User: The target is the phage gp6-like head-tail connector protein from Rhodobacterales: MALTLIPPPVSTPVDLAQLRAHLRLEEGDDTEYLQHCLDVAIAQFDGDDGELGRALIAQSWRESFPWVPAAGGSVELSLSPVSSVLKVEVFNLAGDWDEVPGSAVELFEVGGRSYVSAAAWPRPGRQRAPLRIEYVAGYGAAASAVPRPIGHAILLFAAHLYKAREPVVFDAKPVEVPLSISRLVANYKTWWR

The starting minibinder has 86 residues: VRLLVDNSYYGDEEDVEDAKRALERLRREYDIPDDWIFVVFLGVDDDDGEVVVRRVEPDSKDPRADRIRERLMELVREAFRERRRR

This is the structural model for those sequences.
């Protein structure tokens, strides 16, 4: 299970002004509901629960792993792209987290996925989740760093959600992402295992 | 050329070393550019529980990449078999 160690980012991949312009709404109209639709649309594509396996605006994550790799082995990080590894820790016999020095760790990007490699890994002191890695994932701190097709998909989906607030709501059914929107982001879905 | 062995779920130090030796053999067969990276994914054979190469991913757009990837996979499998015969 991945955990987020972030304060909320100060920017978003799509902002409320863009959504208003797309819907041709005046400033002040339906602000709270528009923000809700935007937040839901962002959550559809961003982070651990998003459908892309990606973080959009740069954000920090702590990920736990079920064992420690063999010497010379690597682990794959769940979110990409990764810009830096903040901390690599292995739980020891004394019940403390030992830090693997940053100089002993390398980060690689292959096929749109991120890997952490080390020549040697400390021996774990427990079987359950003995390895955790903190890292920064995302395209950058500003909305301009996020690929335009992803930003556009968020915008279109937020607009879709806004328009679908009519009482003809689908009982027990989630609002599905329209196929035209899914096609915009198809090339950004990460490889699955 | 770099080799990453995805050891997230399976394999031990000997499996990693076998993959490294397989890459050394591959480099004698092909002139591989310095900026290529291969990822070797390890798995387990459902029938006998032995660690196997599940797939190899190249990081290259070179038209030869698929053939060279397949050859690396063959070489890793050979290395695993040779070690197990002892």
């Amino acid at each position: 299970m991945a955990l987020t160690l972030i304060p909320p980012p100060v920017s978003t991949p799509v902002d409320l002004a863009q959504l208003r312009a797309h819907l041709r709404l005046e400033e002040g109209d339906d602000t709270e509901y528009l923000q809700h639709c935007l937040d839901v649309a962002i959550a559809q594509f961003d982070g651990d629960d998003g459908e892309l396996g990606r973080a959009l605006i740069a954000q920090s994550w702590r990920e736990s792993f079920p064992w420690v790799p063999a010497a010379g082995g690597s682990v794959e990080l769940s979110l990409s792209p990764v810009s830096s590894v903040l901390k690599v820790e292995v739980f020891n016999l004394a019940g403390d987290w030992d830090e693997v020095p940053g100089s002993a760790v390398e980060l690689f990007e292959v096929g749109g996925r991120s890997y952490v490699s080390a020549a040697a890994w400390p021996r774990p002191g427990r079987q359950r989740a003995p390895l955790r890695i903190e890292y920064v994932a995302g395209y950058g701190a500003a909305a301009s760093a996020v690929p335009r097709p992803i930003g556009h998909a968020i915008l279109l989906f937020a607009a879709h959600l806004y328009k679908a607030r009519e009482p003809v709501v689908f009982d027990a059914k989630p609002v599905e992402v329209p196929l035209s929107i899914s096609r915009l982001v198809a090339n950004y879905k990460t490889w699955w295992r | 050329v770099r080799l990453l062995v995805d050891n997230s779920y399976y394999g031990d130090e000997e499996d990693v070393e076998d993959a490294k030796r397989a890459l050394e053999r591959l480099r004698r067969e092909y002139d591989i550019p310095d900026d290529w990276i291969f990822v070797v994914f390890l798995g387990v054979d459902d029938d006998d529980g032995e660690v196997v190469v599940r797939r190899v991913e190249p990081d290259s757009k070179d038209p030869r990449a698929d053939r060279i990837r397949e050859r690396l996979m063959e070489l890793v499998r050979e290395a695993f078999r040779e070690r197990r015969r002892r």

Where do they meet?

Reply: The binder's first strand pairs with the backbone of target S74. Its sheet covers target F108, V110 and Y115, while binder N7 and the first helix meet the stretch from target W67 to G73. All structures and outcomes here are computed predictions of the interface, not measurements.

User: Taking this binder as the parent sequence, summarise the effect of V to T at position 5, D to E at 6, G to L at 11 and E to V at 57.

Reply: Greatly reduced predicted binding. In the parent sequence, V5 pairs with target S74 and D6 lies near the similarly charged target E76. Glutamate keeps that charge, but the candidate has no reliable placement to explain the loss.

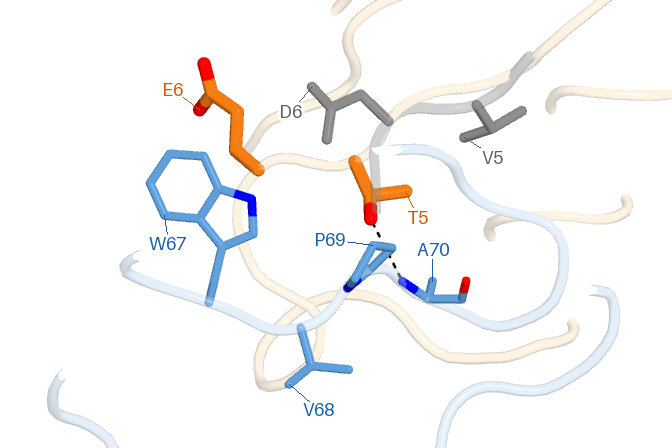
V to T at 5 and D to E at 6, with old side chains gray, new ones orange and target W67 to A70 blue. These views use one predicted model apiece and draw its polar contacts as dashes; only those that persist from model to model count as bonds in the text.

User: True or false: R to M at position 2, S to A at 8 and Y to V at 9 would outperform the parent sequence.

Reply: False, this candidate is predicted to underperform badly. Its placement is uncertain, but it cannot keep binder R2's salt bridge to target E106, and it lacks binder S8's hydroxyl, a likely partner for the target E76 backbone.

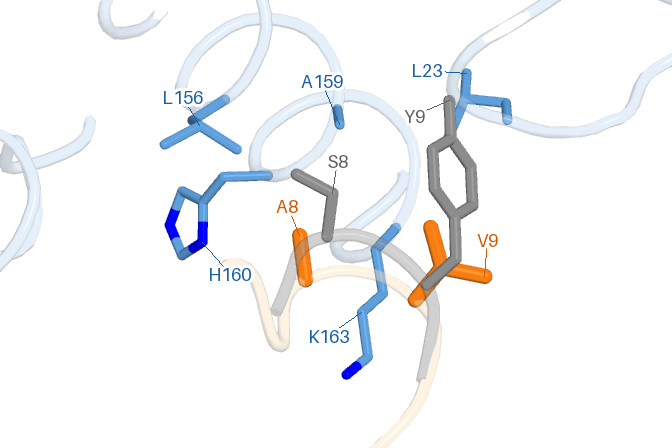
S to A at 8 and Y to V at 9, with target L23, L156 and H160.

User: Categorise N to D at position 7 with F to Y at 41.

Reply: Strongly affinity-reducing in the prediction, with no dependable pose. Binder N7 hydrogen-bonds with target W67, A70 and S74, and binder F41 rests against target Y115. Either the new charge or the added hydroxyl could be responsible.

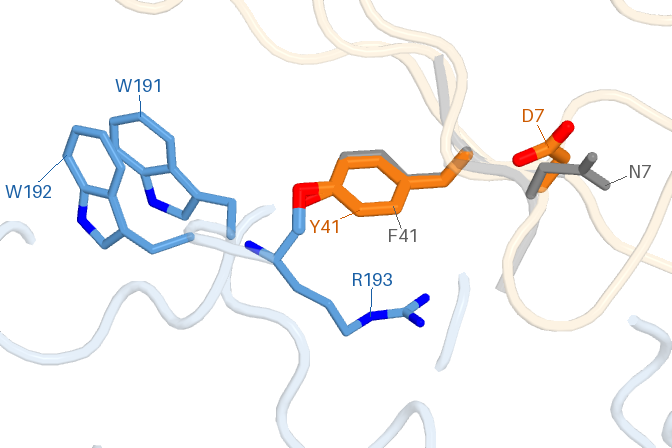
N to D at 7 and F to Y at 41, with target W191, W192 and R193.

User: Choose a label for R to W at position 2, Y to F at 9, R to V at 55 and E to V at 57.

Reply: Highly detrimental to predicted binding. Binder R2's salt bridge is again removed, whereas the other replaced residues have little target contact. That makes position 2 a suspect, although the new contacts are unresolved.

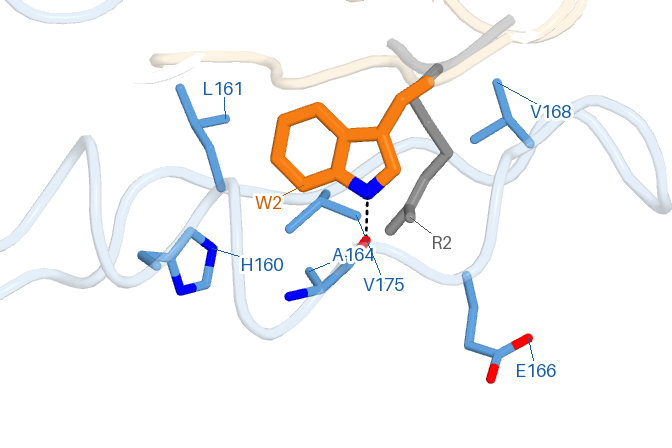
R to W at 2, with target H160, L161 and E166.

User: Is it favourable to combine Y to I at position 10, V to Y at 16, V to M at 39 and R to V at 55?

Reply: No, it is predicted to be very unfavourable. Binder V16 sits against target G72, and binder V39 against target V110 and Y115. Larger side chains may crowd these spots, though no trustworthy pose confirms it.

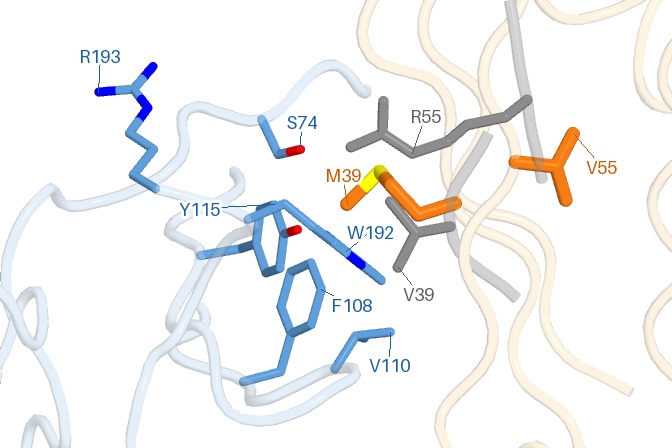
V to M at 39 and R to V at 55, with target V110, Y115 and W192.

User: Any binding penalty from S to L at position 8 and Y to M at 9?

Reply: Yes, a large predicted penalty, with uncertain docking. Binder S8 hydrogen-bonds with target W67 and E76, while binder Y9 only grazes the target. Losing the small polar serine may be the greater cost.

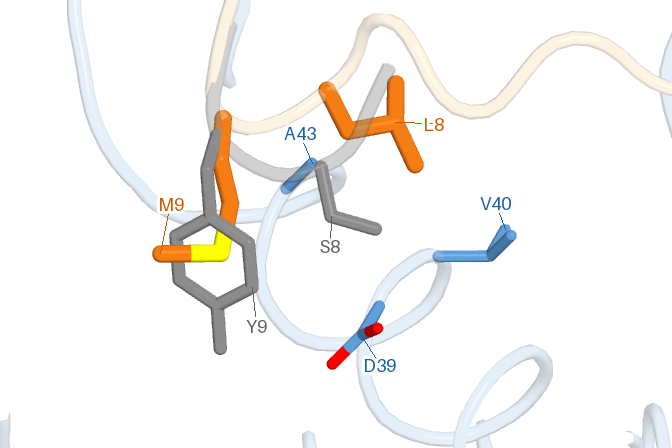
S to L at 8 and Y to M at 9, with target D39, V40 and A43.

User: Summarise the consequence of N to W at position 7 and E to L at 57.

Reply: Much weaker predicted binding, without a settled pose. Binder N7 fits against target P69 and G73, where tryptophan may be too bulky. Binder E57 has no consistent contact to lose.

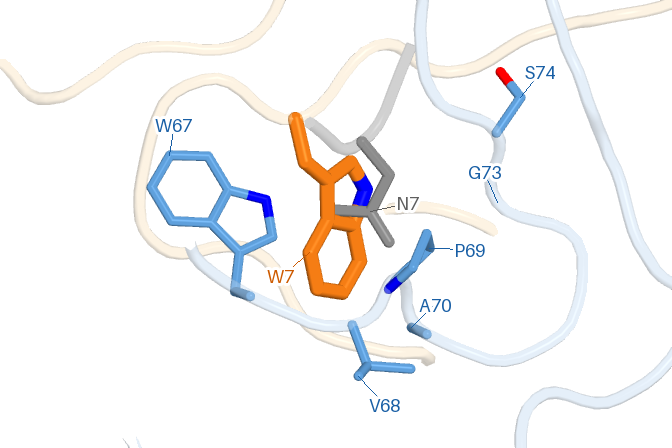
N to W at 7, with target W67, P69 and G73.

User: True or false: D to V at position 6 with Y to T at 9 would beat the parent sequence.

Reply: False, it is expected to fall far behind. Valine removes a negative charge near target E76, and binder Y9 only brushes target W67 and R193, yet the candidate cannot be placed reliably. The contacts do not explain this.

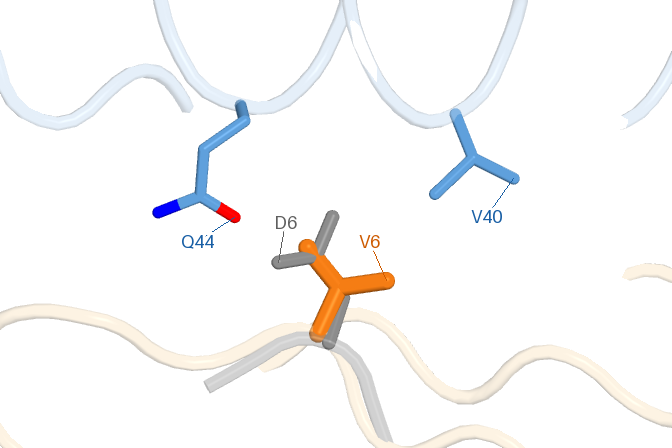
D to V at 6, with target V40 and Q44.

User: Categorise L to F at position 4, V to M at 5 and N to L at 7.

Reply: Sharply affinity-reducing, as modelled. Binder L4 lies on target F108 and Y115, and binder V5 and N7 pair with target S74. New side chains could disturb that backbone pairing, but their arrangement is uncertain.

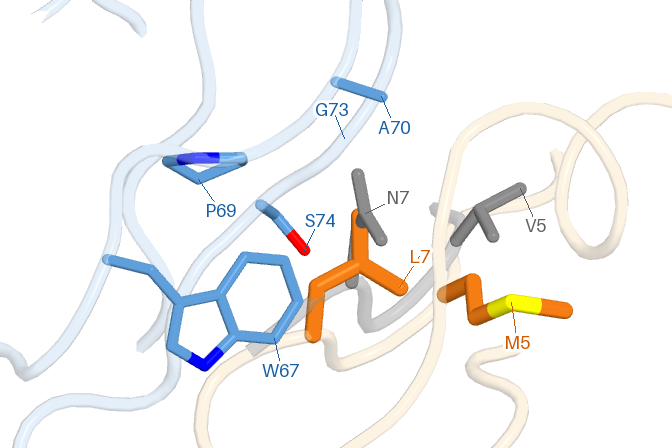
N to L at 7 and V to M at 5, with target W67, G73 and S74.

User: Which label fits D to Y at position 6, N to F at 7 and S to I at 8?

Reply: Severely detrimental in the prediction, leaving no credible pose. Bulky residues replace a small polar run, plausibly disrupting its hydrogen bonds to target W67, A70, S74 and E76.

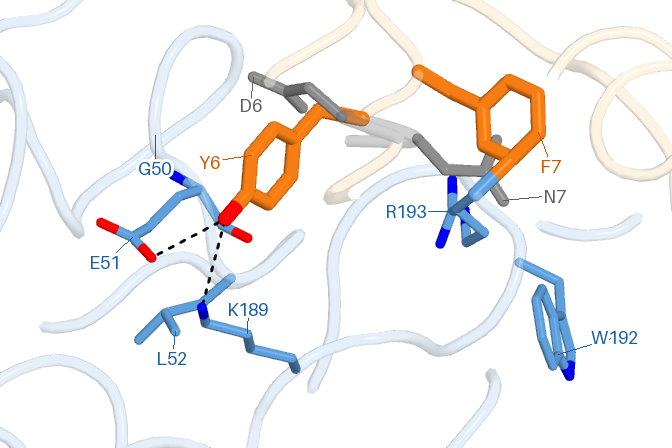
D to Y at 6 and N to F at 7, with target E51, L52 and W192.

User: Is Y to F at position 9 with F to H at 41 favourable?

Reply: Yes, predicted binding improves greatly, and this becomes the parent sequence. Binder F9 still skims target W67, and binder H41 lies against target Y115 as phenylalanine does. Elsewhere, binder E57 gains a salt bridge to target R113. That may contribute, but neither replacement can take the credit alone.

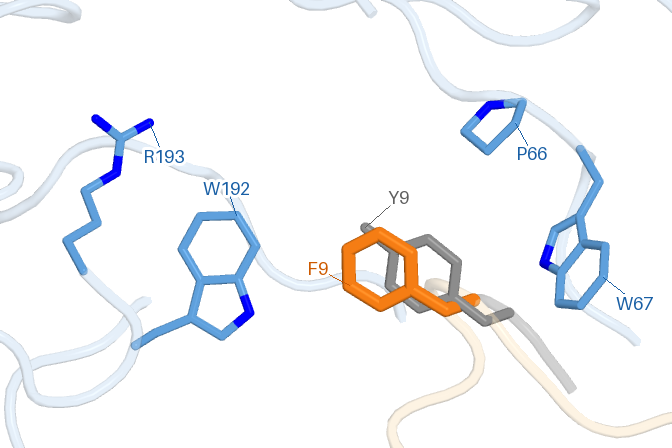
Y to F at 9, with target P66, W67 and R193.

User: Any penalty from N to Y at position 7 and E to L at 57?

Reply: Yes, a predicted penalty. Binder Y7 loses asparagine's hydrogen bonds and only grazes target W67 and A70. Binder L57 trades the salt bridge for contact with target V110 and W192. These losses apparently outweigh that packing and a new hydrogen bond from binder H41 to target Y115.

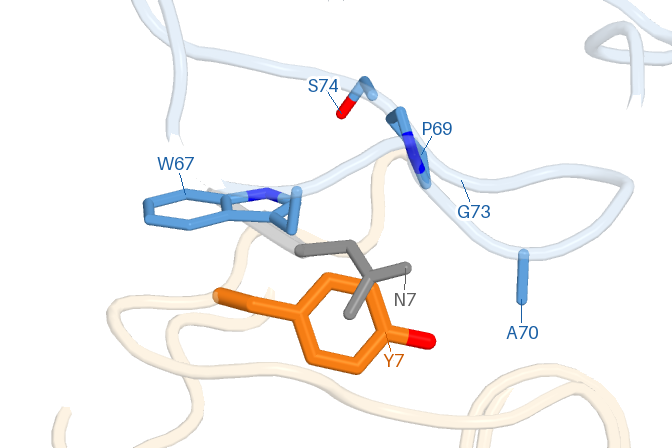
N to Y at 7, with target W67, A70 and S74.

User: Summarise the effect of L to V at position 3, D to V at 6, E to L at 57 and R to A at 84.

Reply: Enhanced predicted binding, so all four enter the parent sequence. Binder V6 keeps contact with target Y115, adds target S74 and sheds the charge near target E76, a plausible source of the gain. Binder S8 also settles against target W67. However, binder L57 gives up the salt bridge and binder H41 loses its packing. Binder positions 3 and 84 have no stable target contact before or after.

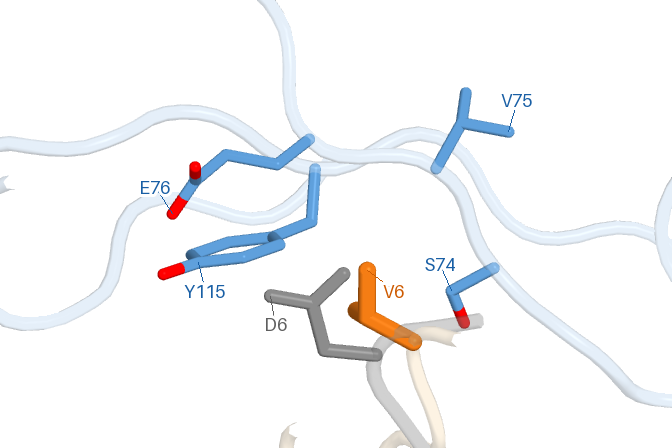
D to V at 6, with target S74, E76 and Y115.

User: True or false: V to Y at position 6, N to F at 7, I to M at 37 and R to Y at 54 would outperform the parent sequence.

Reply: False, predicted binding is far poorer and the pose unreliable. Aromatic rings at binder positions 6 and 7 may crowd the strand beside target S74, and methionine may fit target F108 and V110 less well than binder I37.

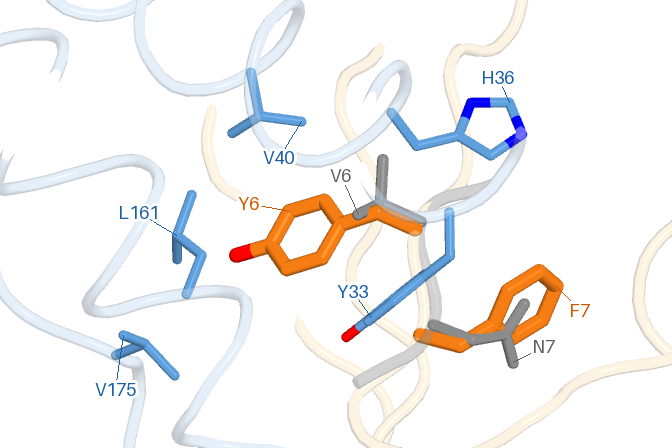
V to Y at 6 and N to F at 7, with target Y33, H36 and V40.

User: Categorise V to A at position 5, D to G at 12 and D to L at 59.

Reply: Strongly affinity-reducing by prediction, with no convincing placement. Both binder aspartates have only marginal target contact. Alanine favours strands less than valine, so it may loosen the pairing with target S74.

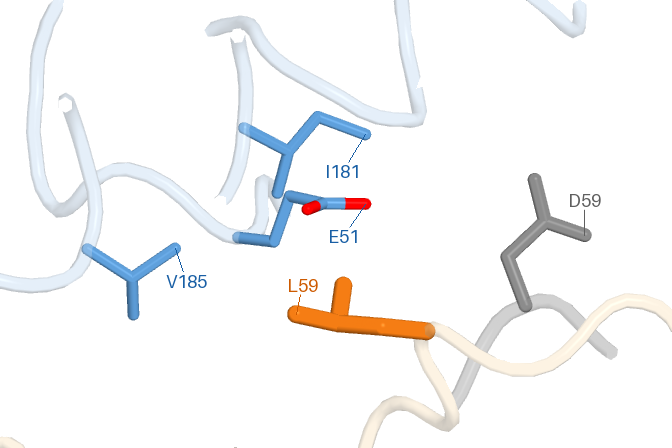
D to L at 59, with target E51, I181 and V185.

User: Choose a label for Y to P at position 10, I to V at 37 and D to E at 59.

Reply: Beneficial in the prediction, and carried forward. Binder P10 keeps contact with target W67 but not P124, binder V37 still covers target F108 and V110, and binder E59 loses a faint contact with target G111. Binder H41 gains a hydrogen bond to target Y115, which may help. Yet binder R2 leaves target F108, and binder N7's hydrogen bond and S8's packing with target W67 disappear, so the contacts explain the gain only partly.

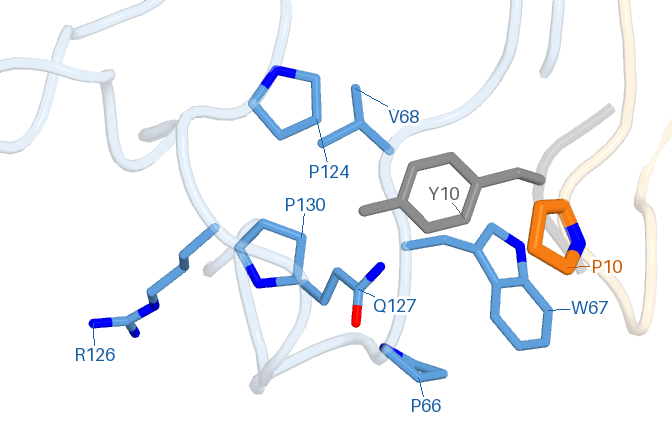
Y to P at 10, with target W67 and P124.

User: Which design is best overall?

Reply: That candidate, which has a confident modelled interface and far better predicted binding than the start. It carries the new residues V3, V6, F9, P10, V37, H41, L57, E59 and A84.

Its sequence is: VRVLVVNSFPGDEEDVEDAKRALERLRREYDIPDDWVFVVHLGVDDDDGEVVVRRVLPESKDPRADRIRERLMELVREAFRERARR

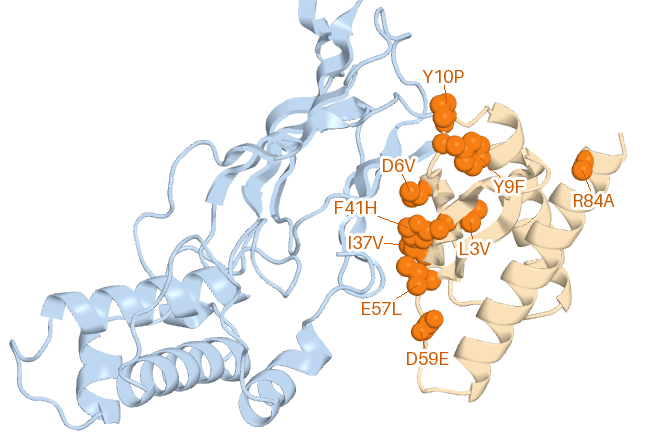
The whole final complex, with the target pale blue, the binder pale orange and side chains that differ from the start as orange spheres.

User: What does this target want from a binder?

Reply: The predictions favour a strand paired with target S74 through binder V5, and compact hydrophobic side chains at binder positions 4, 6, 37 and 39 over target F108, V110 and Y115. Around that patch, binder R2 supplies a positive charge for target E106, and binder H41 a polar ring for target Y115. Binder P10, E13 and V16 meet target W67, A71 and G72 respectively, binder R55 lies on target W191 and W192, and binder P58 on target V110.

They appear to disfavour an acid facing target E76 and aromatic bulk at binder positions 6 and 7. Every candidate replacing binder R2, V5, N7 or S8 fares worse, so these are best kept, even though the last two are not among the final design's main contacts. Because the replacements always come in groups, each single-position preference remains an inference.